Editing a minibinder against a Vibrio neptunius acyltransferase

Let's begin with the surface that the binder covered. On this acyltransferase from Vibrio neptunius, it was a largely helical stretch rich in leucine, isoleucine and phenylalanine, with positively charged side chains toward one end and aromatic loop residues at the other.

The target sequence, possibly one domain of the enzyme: MVRAFSFYLRGIKYFLWNYIFCWIPFYSIRHFLLVRFYGANISKSSAVHIGNKVYGHARGLQIGSGTVINPECRLDARGGLYIGENVSISREVFLLTLSHDHNSSSFDLVPGSIRIEDDCWLGIRTMIMPGVTVGKGAVIGAGTIVTKDVPPYAIVAGVPGKVIGSRKEQAYNPVFYKPFLGGET

The starting binder, 69 residues long: MRSPDDEDREEDLELLRRLIDFLKFVIRLIEGAMAKVPPGSPSYIQGARIVSQARAILEAFERLYREHS

The two are predicted to dock like this:
Amino acid sequence: MVRAFSFYLRGIKYFLWNYIFCWIPFYSIRHFLLVRFYGANISKSSAVHIGNKVYGHARGLQIGSGTVINPECRLDARGGLYIGENVSISREVFLLTLSHDHNSSSFDLVPGSIRIEDDCWLGIRTMIMPGVTVGKGAVIGAGTIVTKDVPPYAIVAGVPGKVIGSRKEQAYNPVFYKPFLGGET
Amino acid sequence: MRSPDDEDREEDLELLRRLIDFLKFVIRLIEGAMAKVPPGSPSYIQGARIVSQARAILEAFERLYREHS
Repeated sequence: MVRAFSFYLRGIKYFLWNYIFCWIPFYSIRHFLLVRFYGANISKSSAVHIGNKVYGHARGLQIGSGTVINPECRLDARGGLYIGENVSISREVFLLTLSHDHNSSSFDLVPGSIRIEDDCWLGIRTMIMPGVTVGKGAVIGAGTIVTKDVPPYAIVAGVPGKVIGSRKEQAYNPVFYKPFLGGET
Repeated sequence: MRSPDDEDREEDLELLRRLIDFLKFVIRLIEGAMAKVPPGSPSYIQGARIVSQARAILEAFERLYREHS
């Protein structure tokens, strides 16, 4: 049986990540905590930079090898968030997996998983809406709000996002800096 | 044999103890990493800021634990 006090205490663990521990400047400590204490499925060959918030249970977050998540993103795992291999996510990207039914008089919550396929590049301050799949190799231009699935290797821009071109079909591997024990700011 | 209220209290205290132990462990990790970077570096300064915040929360949790034990 869960009391209000016990419910509050269980929530504190995620508050500590989002407001305190995500700002720890030591890369190895952030990754260790996310995997071992929060249960995230994060590849050791990926990089989750400083200031990345996680909403919901981190077990709903999966990050593949070679992927870089730059600072200050918001990773909503409440509806399931899958990020593939060799993905580059720029600063301040917002990945939403929970919304409200606009036809519901009580604003019922509607989860929608996000899937970012391999080799994608998401530009700074982009937003991906619940239920969207971003196809392999796609590019999302800076400031874009993506409301619909993105075809593989498409270049999408605008609000709402629209296909504006295509990317060369080839292997893509982000280059990232993973500091020795020391930190990043 | 314990009453339902005693079982709830013991569960709450165990959860709080685990949060206290978690905070202590994280503080030790951060301080260990800070010892390996130059004092006054951005990483050292940010590490110290995080430790200060975590210690304030730790003190509050330890007080709460004492009040309910």

All structures and outcomes here were computed, so better and worse refer to predictions, with no affinity measured.

The binder laid two helices across this surface. The first ran from the target's Arg3 and Arg10, over Phe21 and Leu33, to Phe26, and the second returned past Trp23 toward Phe5. Each step was compared with the best design so far, which I'll call the reference.

Step 1 made F25Y and V26A, and predicted binding fell. In the first helix, Tyr25 kept the old ring's contact with target Phe32, while Ala26 retained target Phe21 but lost Leu33. The smaller side chain may have left a greasy patch underfilled, although the new hydroxyl and shifts in nearby packing could also have mattered.

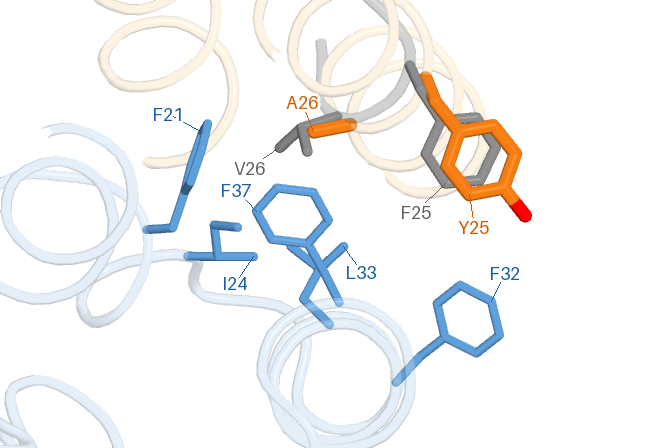
V26A and F25Y near target Phe21, Phe32 and Leu33, with old side chains gray, new ones orange and target residues blue. Each close-up shows one of several predicted models, with close polar atoms joined by dashes; the text counts only contacts that most of the models share.

Step 2 made F22L and F25L, which, from what the model said, likely enhanced binding. The binder's Phe22 had touched target Leu16, Phe21, Leu33 and Phe37, and leucine kept only Phe21 and Phe37. One turn along, position 25 switched from target Phe32 to Phe37. Perhaps two leucines fitted around that ring more comfortably than two bulky aromatics. The pair was carried forward as the new reference.

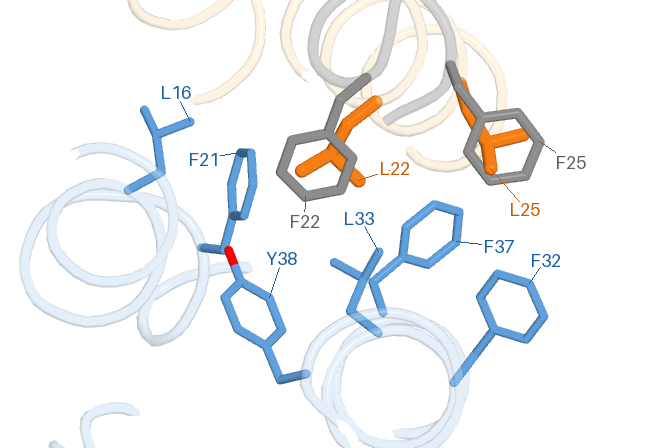
F22L and F25L beside target Phe21, Phe32 and Phe37.

With E11N and L25M in step 3, binding was expected to be far poorer. Met25 kept target Phe37 and added Phe32, but the binder's Glu11 had formed a salt bridge with target Arg10, and the shorter, neutral asparagine found no lasting partner. The lost charge pair was the more obvious suspect, though neither edit was tested alone.

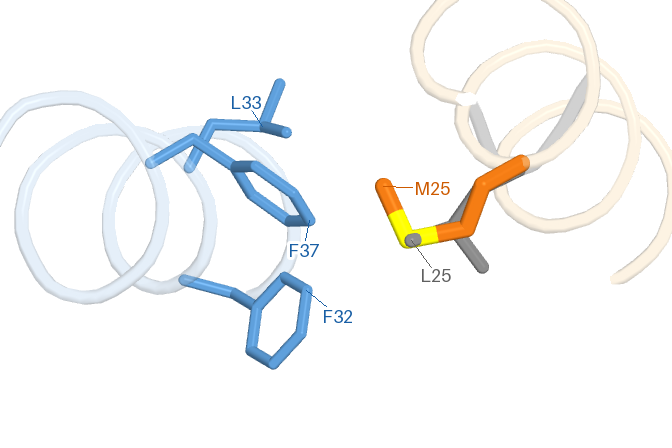
L25M beside target Phe32, Leu33 and Phe37.

Introduced into the reference in step 4, V26T and I57V produced a loss in predicted binding. Thr26 kept target Phe21 and traded Leu33 for Ile24, while position 57, in the second helix, moved from target Leu16 to Ile20. The whole binder shifted, and its Leu25 left target Phe37, so the cost may have been spread along the interface.

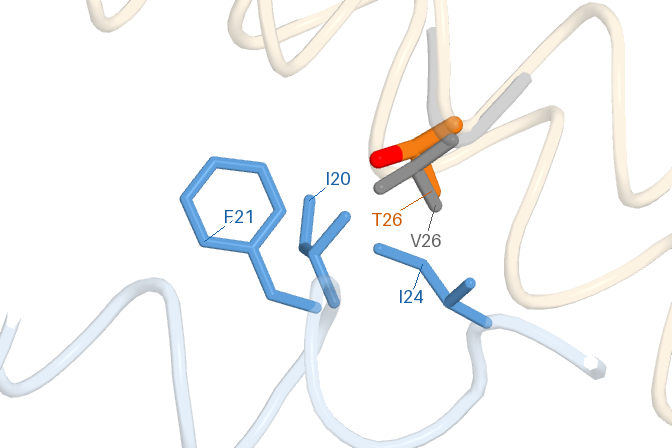
V26T near target Ile20, Phe21 and Ile24, with the old binder overlaid on the new pose.

After L15F and S43A in step 5, modelled binding was sharply reduced. The binder's Leu15 had rested against target Leu9 and Arg10, and its second-helix Ser43 against target Phe26. The variant could not be placed reliably, so crowding by the new ring was only a guess.

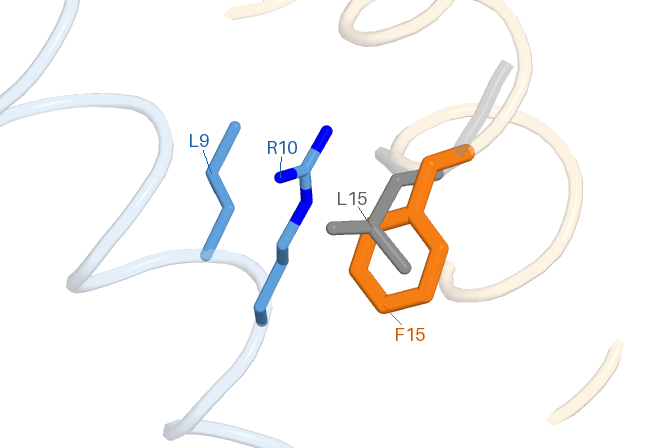
L15F near target Leu9 and Arg10, with the variant overlaid on the earlier pose.

Step 6 made L16I and L19N, and the model suggested enhanced binding. The binder's Leu16 had only grazed target Leu9, whereas isoleucine settled against it. Position 19 gave up contacts with target Ile12 and Lys13, and its new amide formed a hydrogen bond to the backbone of Leu9. Elsewhere, binder Glu11 gained a salt bridge to target Arg3 and binder His68 met target Phe5, though binder Asp12 left target Ser6. Closer packing and a directional bond may together have seated this end better. This design became the reference.

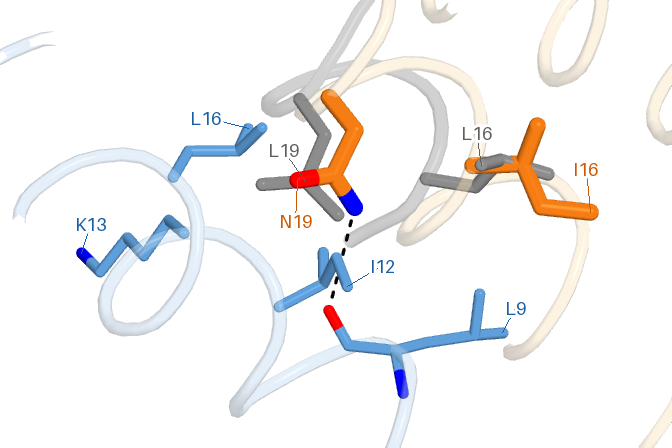
L16I and L19N beside target Leu9, Ile12 and Lys13.

With V26F and H68F in step 7, binding was predicted to be much poorer. The binder's Val26 had sat against target Phe21 and Leu33, and His68, at the end of the second helix, against target Phe5. No trustworthy arrangement emerged for the variant. A ring at 26 may have been too large, but there were no dependable contacts to confirm it.

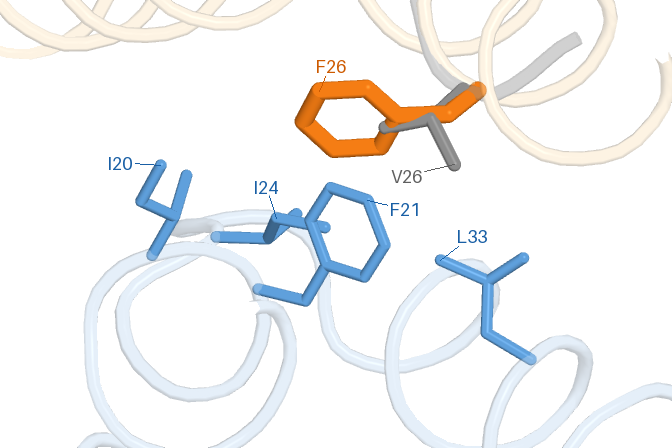
V26F among target Ile20, Phe21, Ile24 and Leu33.

In step 8, V26T and I50V produced no net change in computed binding, and the reference stayed. Thr26 kept target Phe21 but lost Leu33, while Val50, in the second helix, held target Trp23 and Ile24 as isoleucine had. Notice that threonine, close to valine in size, was tolerated in this setting, so losing Leu33 was not always costly.

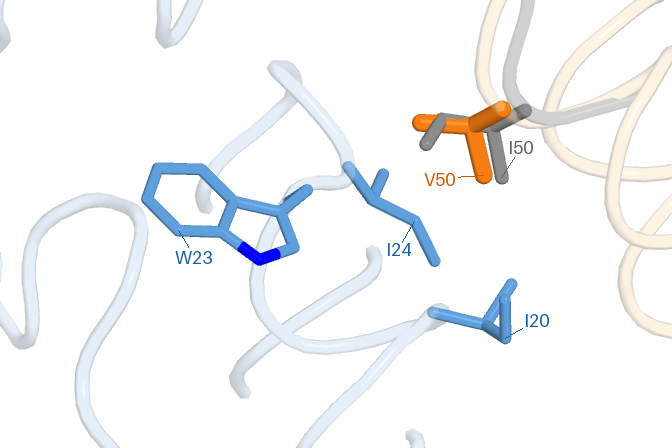
I50V beside target Ile20, Trp23 and Ile24.

Predicted binding after step 9, D12N and V26I, was reduced. Asn12 still lay against target Phe5 and Leu9, but without aspartate's charge it lost the salt bridge to Arg3, and binder Glu11 lost its own bridge to that arginine. Ile26 kept valine's partners, although binder Leu22 came away from target Phe21. Either weaker charge pairing or extra bulk could have been responsible.

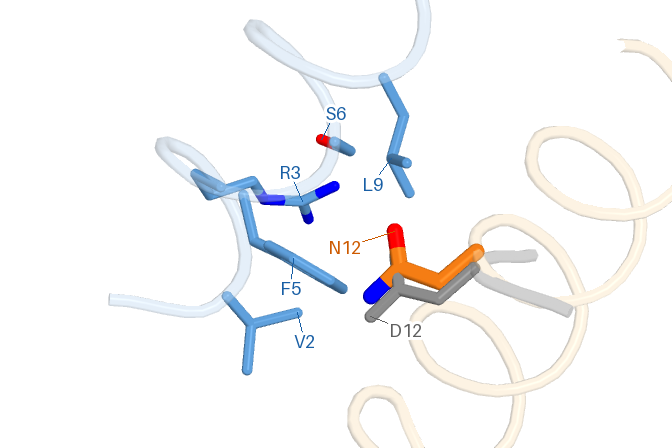
D12N near target Arg3, Phe5 and Leu9.

Step 10 made D12E and V26M, which by the model's account likely diminished binding greatly. Glu12 kept the charge and the contacts with target Phe5 and Leu9, yet the same bridges to Arg3 disappeared, suggesting that reach mattered as well as charge. Met26 still touched target Phe21 and Leu33, so the contacts did not explain why this loss was so large.

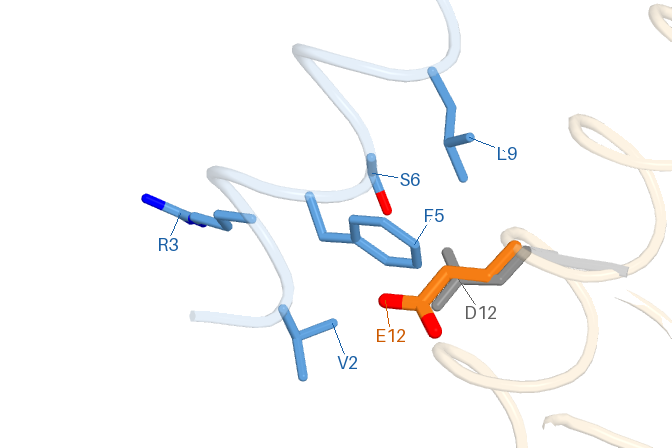
D12E near target Arg3, Phe5 and Leu9.

With V37I and Q46H in step 11, binding was expected to be comparable. In the binder's connecting loop, Val37 had brushed target Phe26, Gly183 and Thr185, and isoleucine leaned more firmly on Phe26. In the second helix, His46 reproduced glutamine's hydrogen bond to the backbone of target Trp23 and its contact with Pro25, apparently doing the same job. Neither edit was kept.

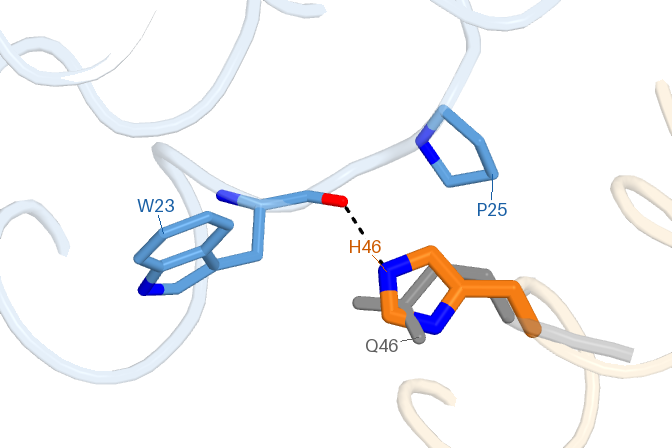
Q46H beside target Trp23 and Pro25.

Introduced in step 12, L29F and I30E produced a large loss in modelled binding. Late in the first helix, the binder's Leu29 had covered target Ile29 and Phe32, and its Ile30 had covered target Ile24. Neither replacement held a consistent contact, and binder Met34 lost target Phe26. Burying glutamate against such an oily surface would be costly, though the ring may have contributed too.

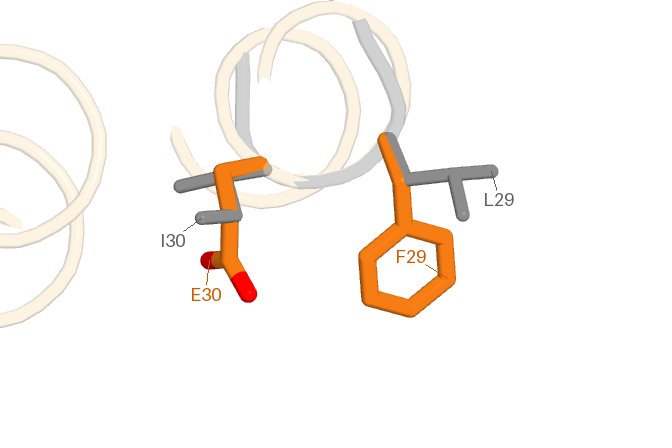
L29F and I30E, with the old binder overlaid on the new pose and no target residue near enough to draw.

After I30Y and P42F in step 13, predicted binding dropped steeply. The binder's Ile30 had touched target Ile24, while Pro42, at the start of the second helix, had no regular partner. The variant's placement was too uncertain to tell whether added bulk or the loss of proline's rigidity was to blame.

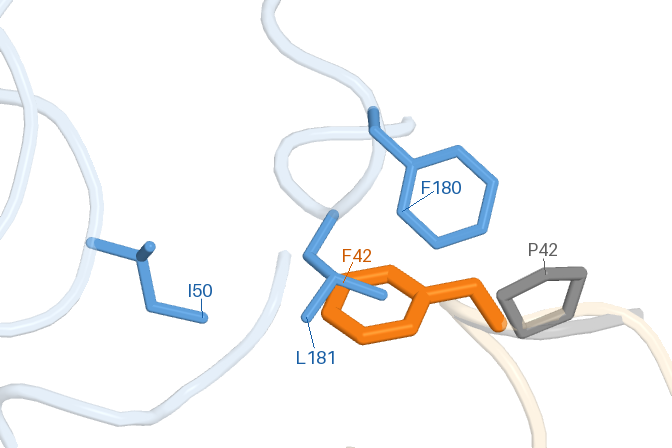
P42F near target Ile50, Phe180 and Leu181, with the variant overlaid on the earlier pose.

Step 14 made N19W and G47L, and the model indicated greatly diminished binding. The binder's Asn19 had bonded to the backbone of target Leu9, and its second-helix Gly47 had skimmed target Pro25. Both replacements were much larger and may not have fitted, but the model gave no reliable complex to inspect.

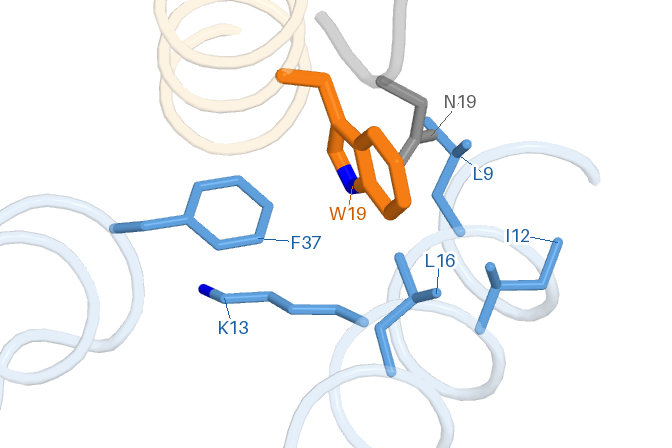
N19W among target Leu9, Ile12, Lys13 and Leu16.

With K36L and P42G in step 15, computed binding was about the same, leaving the reference in place. At the end of the first helix, position 36 exchanged a glancing contact with target Thr185 for packing against Leu181, and position 42 still had no stable partner. An added hydrophobic contact at this rim seemed to buy little.

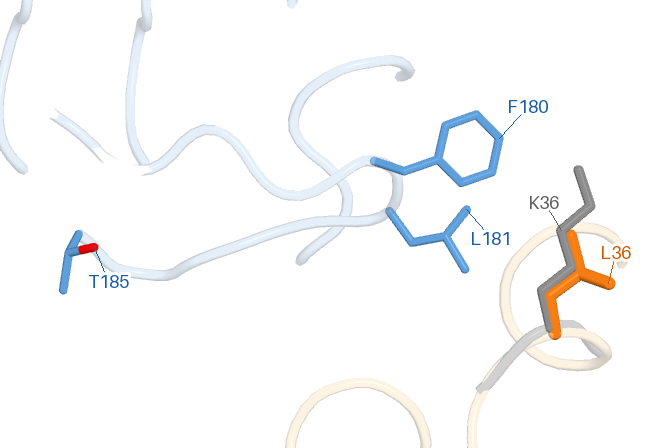
K36L near target Phe180, Leu181 and Thr185.

In step 16, L22R and L29F produced a heavy loss in predicted binding. Arg22 kept target Phe37 but lost Phe21, and it brought a positive charge close to target Lys13. The binder's Asn19 also lost its hydrogen bond. Repulsion was a plausible cause, but Phe29, despite retaining target Ile29 and Phe32 this time, could not be cleared.

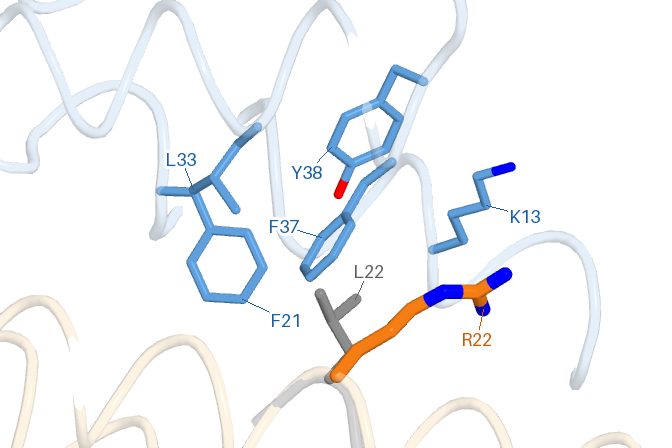
L22R near target Lys13, Phe21 and Phe37.

Modelled binding after step 17, Q53N and L64F, was reduced. Both second-helix positions kept their partners, with 53 just reaching target Ile20 and 64 lying against target Phe5. On the first helix, however, Glu11 lost its salt bridges to target Arg3 and Arg10. The larger ring may have nudged that end of the binder out of position.

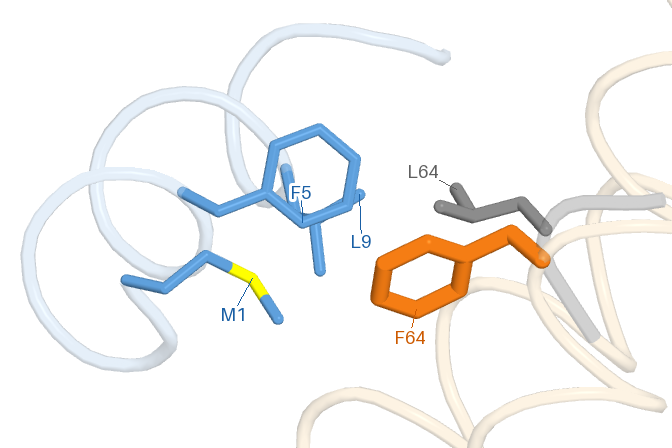
L64F beside target Met1, Phe5 and Leu9.

Step 18 made V26L and L29W, which, according to the model, likely weakened binding severely. Leu26 still met target Phe21 and Leu33, and Trp29 still met target Ile29 and Phe32. Yet the binder's Asn19 lost its hydrogen bond, its Leu25 left target Phe37, and its Leu15 left target Ser6. Bigger side chains may have kept their own contacts while displacing the rest of the helix.

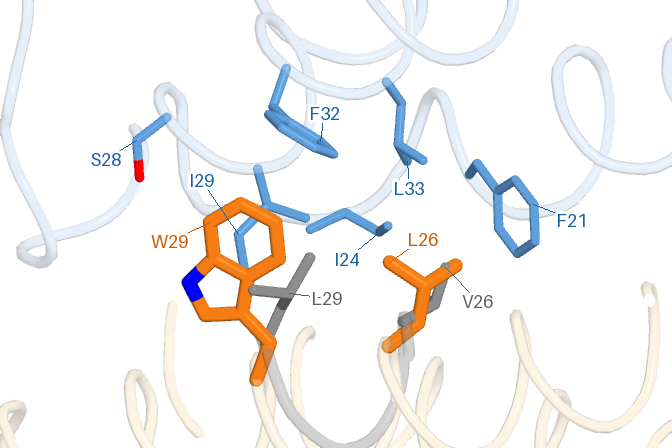
V26L and L29W among target Phe21, Ile29, Phe32 and Leu33.

The best design overall was the one from step 6, carrying L16I, L19N, F22L and F25L. It was predicted to bind better than the start, with a confidently modelled interface.

Its sequence: MRSPDDEDREEDLELIRRNIDLLKLVIRLIEGAMAKVPPGSPSYIQGARIVSQARAILEAFERLYREHS

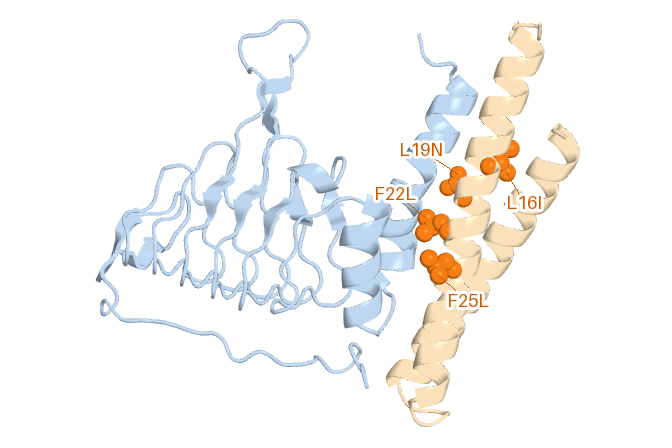
The final complex, with the target pale blue, the binder pale orange and the side chains changed by L16I, L19N, F22L and F25L as orange spheres.

So what did this target want from a binder? Since edits always came in pairs, each position's role remained an inference. At the charged end, the predictions favored acids facing target Arg3 and Arg10, supplied by binder Asp8, Glu11 and Asp12. Next came the binder's Leu15 and Ile16 against target Leu9, with a small amide at 19 bonding to that residue's backbone. Across the oily middle, they favored aliphatic side chains of modest size: leucines at binder positions 22, 23, 25 and 29, something valine-sized at 26, and isoleucine at 30. The second helix contributed a hydrogen-bonding glutamine or histidine at 46 and hydrophobic cover from 50, 57, 61 and 64.

The predictions disfavored designs that neutralized the acids at 11 or 12, lengthened the one at 12, or put a charge at 22 or 30. They also went against every design that enlarged 26 or 29, or placed an aromatic ring at 15, 19, 30 or 64. Rich as this surface was in rings, the predictions favored meeting it with compact side chains that left the polar contacts intact.